The target is a STAS-like domain-containing protein from Gammaproteobacteria: MKTPILFIGDSFSDDPAGRYYTDGDGSGEEFREEVLRPLLSELNNLEINIDKNVEGYGSSFLVEAFGGLIKHGYFQNDELSKKIKISYSNIDYKFYKNKIQSYINEAKYNSEKYISTKSEAQKKGVFKGIIDKSFIQETLNEANGKYKQPHDR

The starting design is a 68-residue minibinder: PPLSPRMQRVARLFRIMSRFMDDDDQAKARDLLRRGAAGSEEAEEQGLRFLLRWARENSGDDDDEEEQ

Predicted complex (target, then binder):
């Protein structure tokens, strides 16, 4: 079984920013709840590319997306560290990998009850839901061997 | 004229890290970036050293090695 690769810039957002749904589309809360949790609940390992087509990350996005998985009790620190591999082609993006690792290591397991901001953001019209999540099922299918690589045979 | 590869890296490092800097560090980095972009080789070198050191001190990286 091949470890699937999630390209944040191609699949989710080329400028991931904001902490909660109430900050708009592409937030850390959205990424955690609608991408990371669905994938990590089904996959033993996930590679996440952080630099392809990404202009940058805010600290609130990274801490809410990755630290939030531990803070809200979905994974323990060591468990999450073993499931995720952060990858980049440009060495300067190692800064973000190190920040993600720090947020994972520093998060306190199950220290806060999760209260979603999604309904509030929808009522206020700030969250539009424009990011297509069909790549999630495709990623799960690839990991389970339901896809063959097209071309190049 | 286009920026040198090293000055391009200085600019990229600033773009990556500036949201994490306090005002004093951001102002220092911005001044070095401006002077390096204007042609100061000294500022370019100082900018790269400052940003790489800042990244090491503020990212949680244990050292310059790629693996623990």
């Amino acid at each position: 079984m091949k470890t699937p690769i999630l390209f944040i810039g191609d699949s989710f957002s080329d400028d991931p920013a904001g902490r909660y749904y109430t900050d708009g589309d592409g937030s850390g809360e959205e990424f955690r709840e609608e991408v990371l949790r669905p994938l990590l609940s089904e996959l033993n390992n996930l590679e996440i590319n952080i630099d392809k087509n990404v202009e940058g990350y805010g600290s609130s996005f990274l801490v809410e997306a990755f630290g939030g998985l531990i803070k809200h009790g979905y994974f323990q620190n060591d468990e999450l560290s073993k499931k995720i591999k952060i990858s980049y082609s440009n060495i300067d993006y190692k800064f973000y990998k190190n920040k993600i690792q720090s947020y994972i290591n520093e998060a306190k397991y199950n220290s806060e009850k999760y209260i979603s901001t999604k309904s509030e953001a929808q009522k206020k019209g700030v969250f539009k839901g424009i990011i297509d999540k069909s790549f999630i099922q495709e990623t799960l299918n690839e990991a389970n061997g339901k896809y063959k690589q097209p071309h190049d045979r | 004229p286009p920026l040198s590869p090293r000055m391009q890296r200085v600019a990229r490092l600033f773009r990556i890290m500036s949201r994490f800097m306090d005002d004093d560090d951001q102002a220092k980095a911005r001044d070095l970036l401006r002077r390096g972009a204007a042609g100061s080789e000294e500022a370019e070198e100082q900018g790269l050293r400052f940003l790489l050191r800042w990244a090491r001190e503020n990212s949680g990286d244990d050292d310059d090695e790629e693996e623990q």

The site centers on a target helix that displays acidic Asp92, aromatic Tyr93, Phe95 and Tyr96, and basic Lys94 and Lys99, with the Glu55–Gly58 loop nearby. The binder meets it with helix 1, helix 3 and an acidic tail. All structures and binding effects described here are computed predictions, not measurements. Each trial modifies the best design so far, called the parent.

## Trial 1: Leu13→Lys

Leu13, in binder helix 1, rests against the target's Asp92. Lysine here is strongly disfavored by the calculation. It forms a salt bridge to Asp92, but the binder's Arg9 loses its own, suggesting that the two cations compete for one carboxylate.

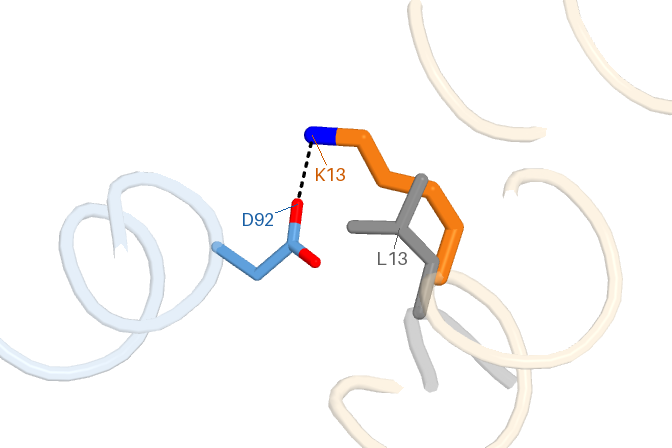
Leu13→Lys beside target Asp92, with the old side chain gray, the new one orange and target residues blue. Dashes in these pictures mark polar contacts in a single prediction; the discussion ignores those that don't recur across predictions.

## Trial 2: Ile16→Val and Glu65→Asp

Ile16 of helix 1 touches target Asp92, Tyr93, Phe95 and Tyr96, while Glu65 in the tail has no steady partner. With both replacements, the modelled interaction gets weaker. Asp65 stays free and Val16 no longer reaches Asp92 or Tyr93, so lost packing is the likelier cause, though it is not isolated.

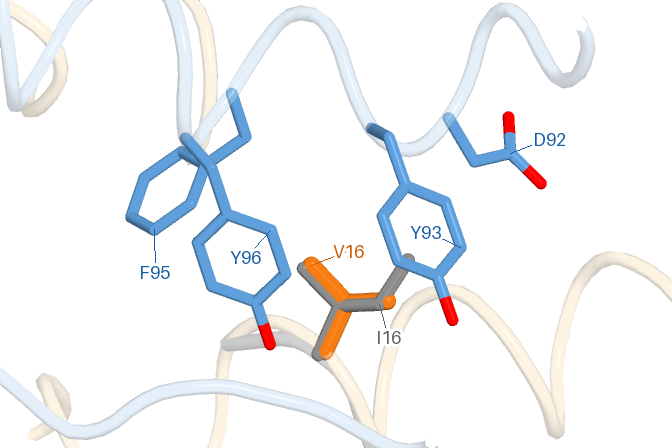
Ile16→Val among target Asp92, Tyr93, Phe95 and Tyr96.

## Trial 3: Arg19→Ser

Arg19, in helix 1, makes a salt bridge to target Asp15 and leans on Tyr57. Serine is predicted to boost binding and is carried forward. It gives up the bridge and only grazes target Tyr57 and Gly58. The contacts do not explain the gain; perhaps a bulky side chain fits poorly beside this loop.

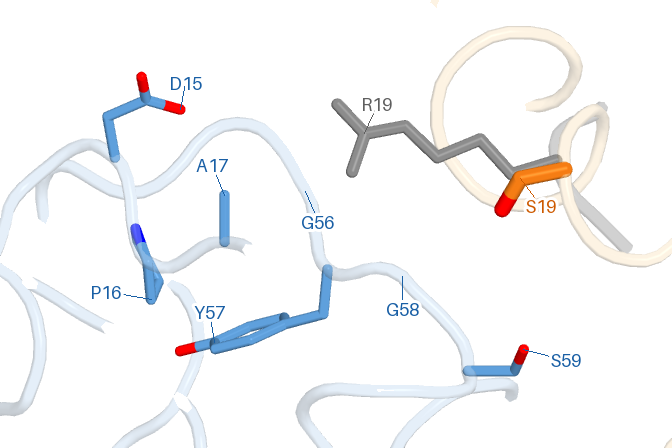
Arg19→Ser near target Asp15, Tyr57 and Gly58.

## Trial 4: Ser59→Thr

The binder's Ser59, in helix 3, contacts target Phe95 and Asn98. Threonine is predicted to be tolerated without benefit, so the parent stands. It keeps both contacts and also reaches Lys99, apparently to little effect.

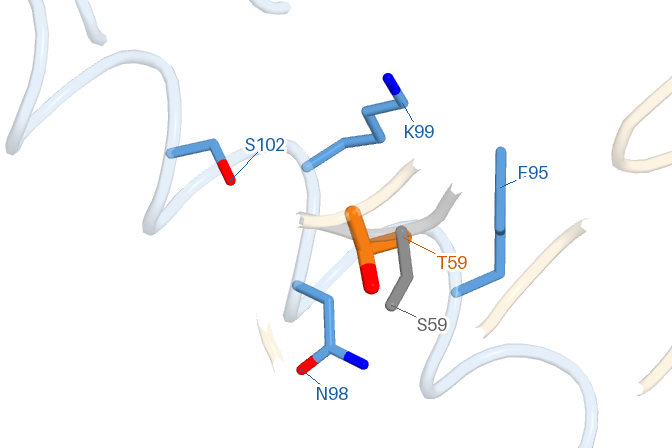
Ser59→Thr with target Phe95, Asn98, Lys99 and Ser102.

## Trial 5: Met17→Phe

Met17 of helix 1 lies against the target's Phe95. The calculation disfavors phenylalanine. The new ring touches the same residue, leaving the loss unexplained, although flexible methionine may adapt better to the available space.

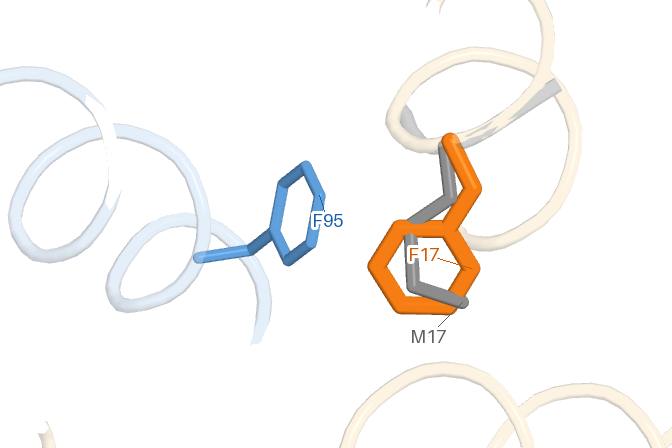
Met17→Phe next to target Phe95.

## Trial 6: Arg15→His and Asp61→Leu

Arg15 of helix 1 holds target Glu55 through packing, a salt bridge and a hydrogen bond to its backbone; Asp61 in the tail touches Asn98. Together the replacements are predicted to be very damaging. His15 keeps only the hydrogen bond, and Leu61 scarcely reaches Asn98. Either loss could be responsible.

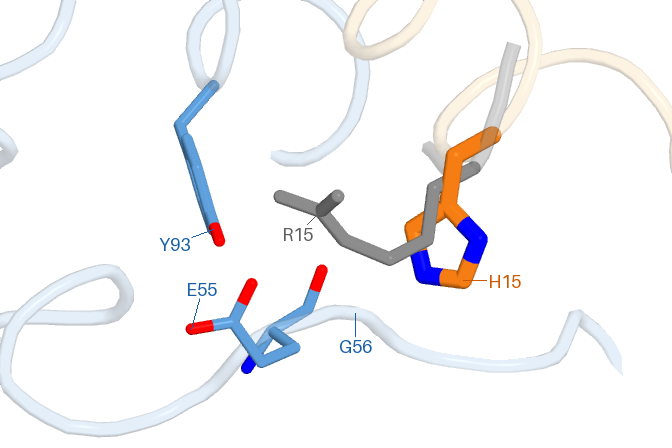
Arg15→His with target Glu55, Gly56 and Tyr93.

## Trial 7: Asn58→Gln

Asn58, in helix 3, hydrogen-bonds through its backbone to target Lys99. Glutamine leaves the modelled interaction about the same and is not kept. It too hydrogen-bonds to Lys99, so one neutral amide seems to serve as well as the other.

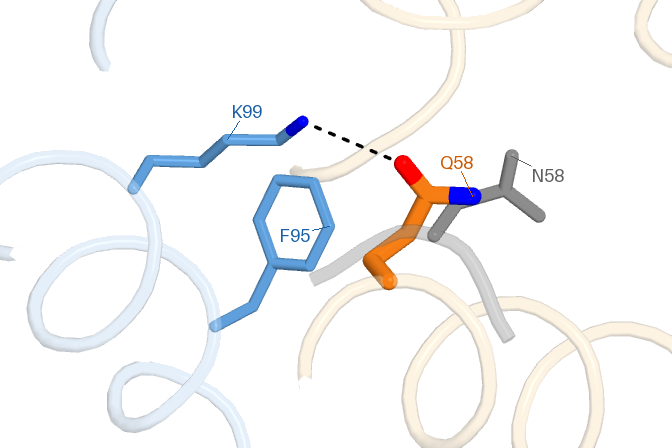
Asn58→Gln beside target Phe95 and Lys99.

## Trial 8: Ala55→Ile

Ala55 of helix 3 only brushes the target's Phe95. Isoleucine is predicted to diminish binding sharply. It does make fuller contact with the ring, but its branched bulk may crowd a space that suits a methyl group.

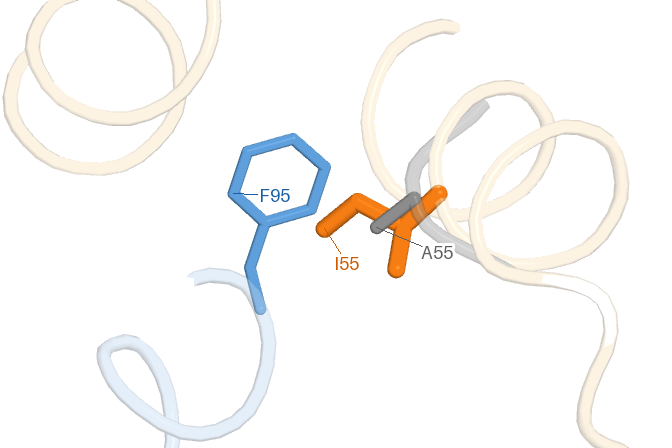
Ala55→Ile facing target Phe95.

## Trial 9: Arg9→Gln

Arg9, in helix 1, lies along target Asp92 and forms a salt bridge with it. The modelled interaction gets much weaker with glutamine. This shorter, neutral residue finds no steady partner, while binder Leu13 loses Asp92 and Ile16 loses Tyr93. The charge pair probably helps seat the helix.

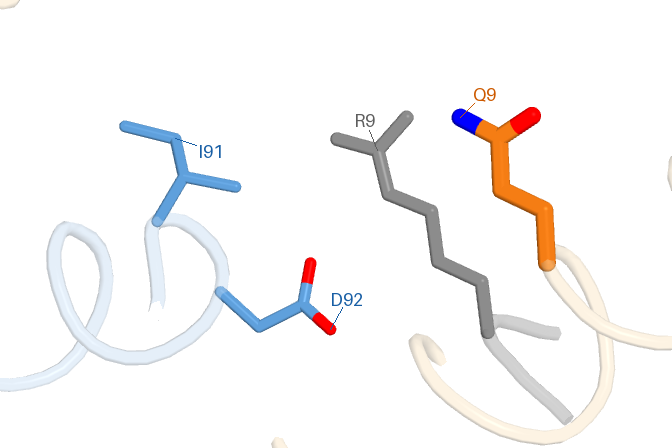
Arg9→Gln near target Ile91 and Asp92.

## Trial 10: Asn58→Glu and Asp64→Leu

Binder Asn58 has its backbone hydrogen bond to target Lys99, and Asp64 in the tail makes no lasting contact. The combination is predicted to be advantageous, and both replacements enter the parent. Glu58 lies against Lys99 in a salt bridge, Leu64 meets target Ile91 and Asp92, and binder Arg12 gains packing against Asp92. Charge pairing and added nonpolar contact are both plausible causes, and their shares cannot be separated.

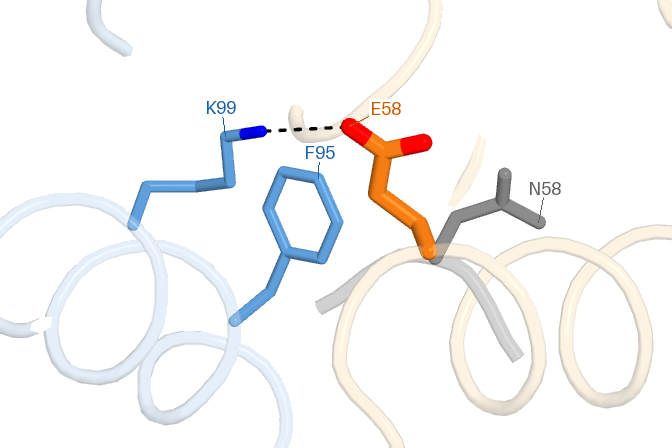
Asn58→Glu with target Phe95 and Lys99.

## Trial 11: Arg15→Lys and Trp54→Lys

Binder Arg15 now hydrogen-bonds to target Tyr93 as well as gripping Glu55, and Trp54 of helix 3 contacts Phe95. The two lysines are disfavored by the calculation. Lys15 retains only the Glu55 salt bridge, Lys54 has no steady contact, and the tail loses some packing. Lysine presumably cannot match arginine's hydrogen bonding or tryptophan's broad surface, and either shortfall may matter.

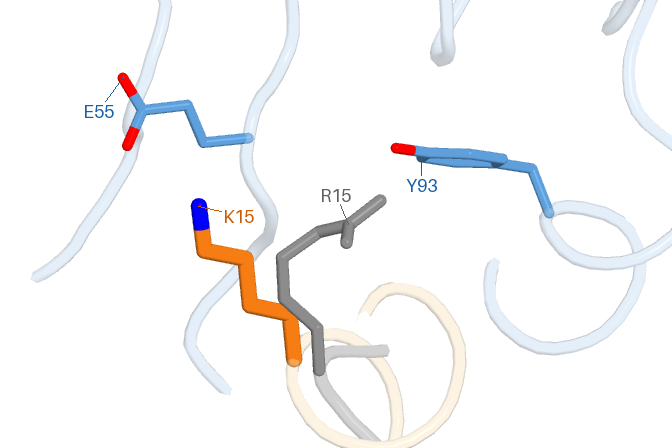
Arg15→Lys beside target Glu55 and Tyr93.

## Trial 12: Asp61→Thr

In this parent, Asp61 touches target Lys94, forms a salt bridge with it and hydrogen-bonds to Asn98. Predicted binding hardly changes with threonine, and aspartate stays. Thr61 preserves the packing and hydrogen bond without the bridge, and binder Arg15 also loses its bridge to Glu55. Neither charge pair appears essential.

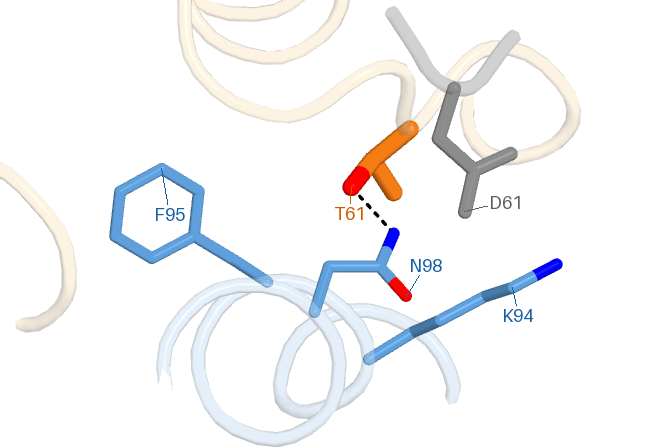
Asp61→Thr with target Lys94, Phe95 and Asn98.

## Trial 13: Ser19→Tyr and Leu64→Ser

Binder Ser19 skims target Tyr57 and Gly58, while Leu64 contacts Ile91 and Asp92. The calculation heavily disfavors this pair of replacements. Tyr19 presses on Gly58, Ser64 disengages, and binder Arg12 and Arg15 lose some of their contacts. Renewed bulk at 19 or the loss of leucine at 64 would each fit earlier results.

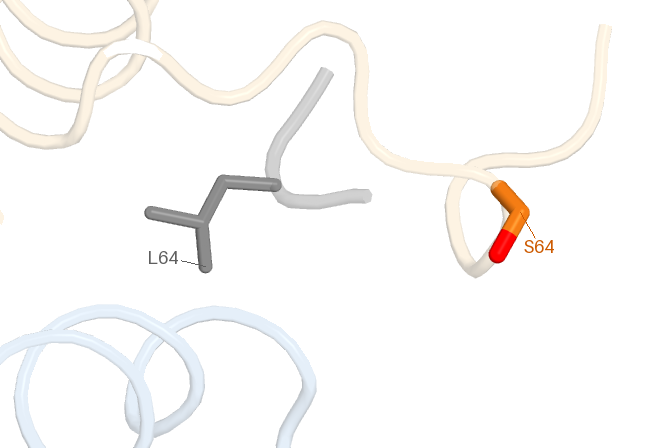
Leu64→Ser with the old binder laid onto the new pose and no target residue close enough to draw.

## Trial 14: Phe20→Leu

Phe20 of helix 1 nestles among the target's Ser59, Phe95, Tyr96 and Lys99. Leucine is predicted to be severely damaging. It reaches only Ser59 and Phe95, which suggests that spanning this site takes the breadth of a ring as well as hydrophobicity.

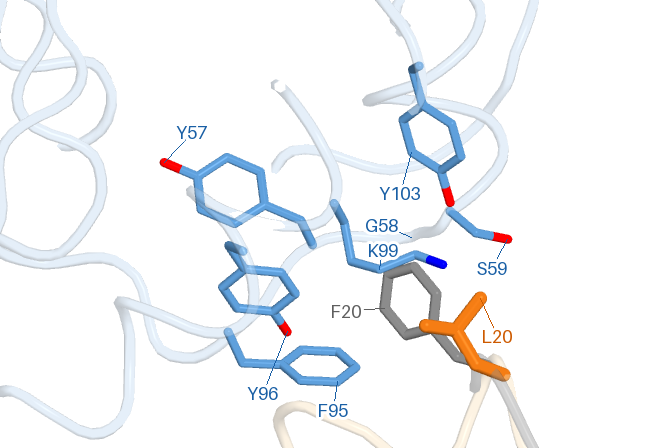
Phe20→Leu amid target residues including Ser59, Phe95, Tyr96 and Lys99.

## Trial 15: Ser59→Thr

The binder's Ser59 touches only target Asn98 in the current parent. With threonine the modelled interaction gets stronger, and the replacement is kept. Thr59 adds contact with Phe95, although binder Leu64 loses Ile91. In trial 4 serine already reached Phe95, so the extra methyl group may help only where that contact is missing.

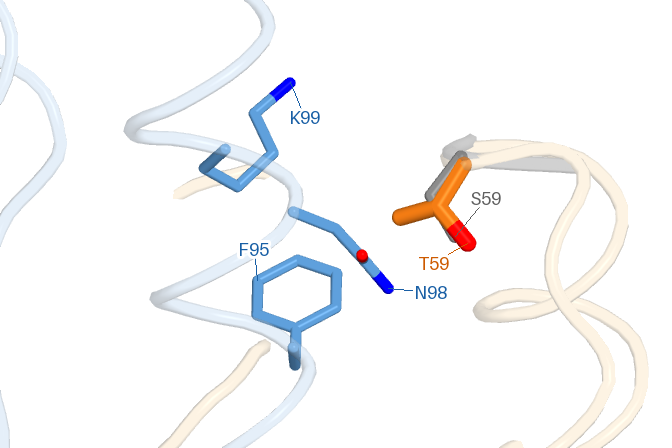
Ser59→Thr beside target Phe95, Asn98 and Lys99.

## Trial 16: Ser40→Asp and Asp63→Glu

Ser40 lies in a binder loop with no steady target contact, and Asp63 in the tail meets target Lys94 in a salt bridge. The calculation is indifferent to these replacements, so neither is retained. Asp40 remains unengaged, while Glu63 keeps the bridge and also touches Ile91. Either acid seems adequate at 63.

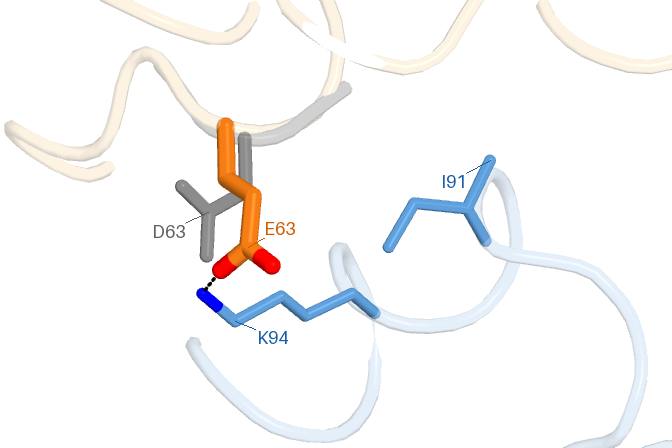
Asp63→Glu with target Ile91 and Lys94.

## What the target wants

The best design, from trial 15, carries Arg19→Ser, Asn58→Glu, Ser59→Thr and Asp64→Leu: PPLSPRMQRVARLFRIMSSFMDDDDQAKARDLLRRGAAGSEEAEEQGLRFLLRWAREETGDDDLEEEQ

The calculation favors it greatly over the start and models its interface with confidence.

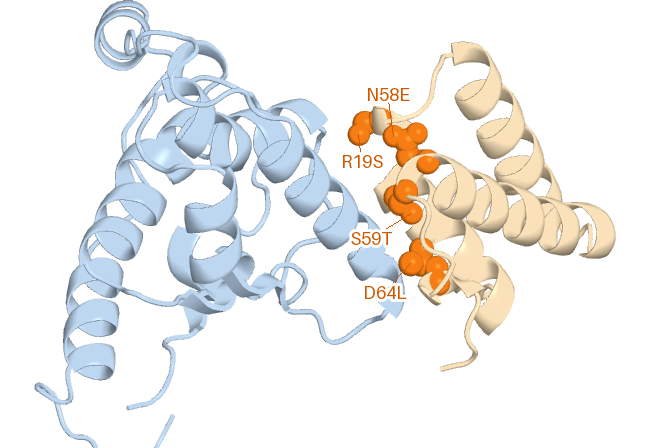
The final complex, with the target pale blue, the binder pale orange and side chains that differ from the start as orange spheres.

The predictions favor a closely fitted nonpolar center over target Phe95 and Tyr96. The binder supplies an aromatic ring at 20, methionine at 17 and small alanine at 55, with threonine at 59 helping in the final context. Ile16 and Trp54 also appear worth keeping, though each is tested only alongside another replacement.

Around this center, the predictions favor complementary charges, most clearly binder Arg9 opposite target Asp92. Paired trials support Arg15 near target Glu55, Glu58 against Lys99 and a nonpolar Leu64 in the tail. Not every salt bridge is needed: binder position 61 tolerates threonine, and position 19 does better with small serine than with a bridging arginine.

The replacements to avoid, by these predictions, put lysine at 13, add bulk at 17, 55 or probably 19, remove the charge at 9, or shrink the side chain at 20. A new contact is best judged together with what it displaces and the parent in which it forms.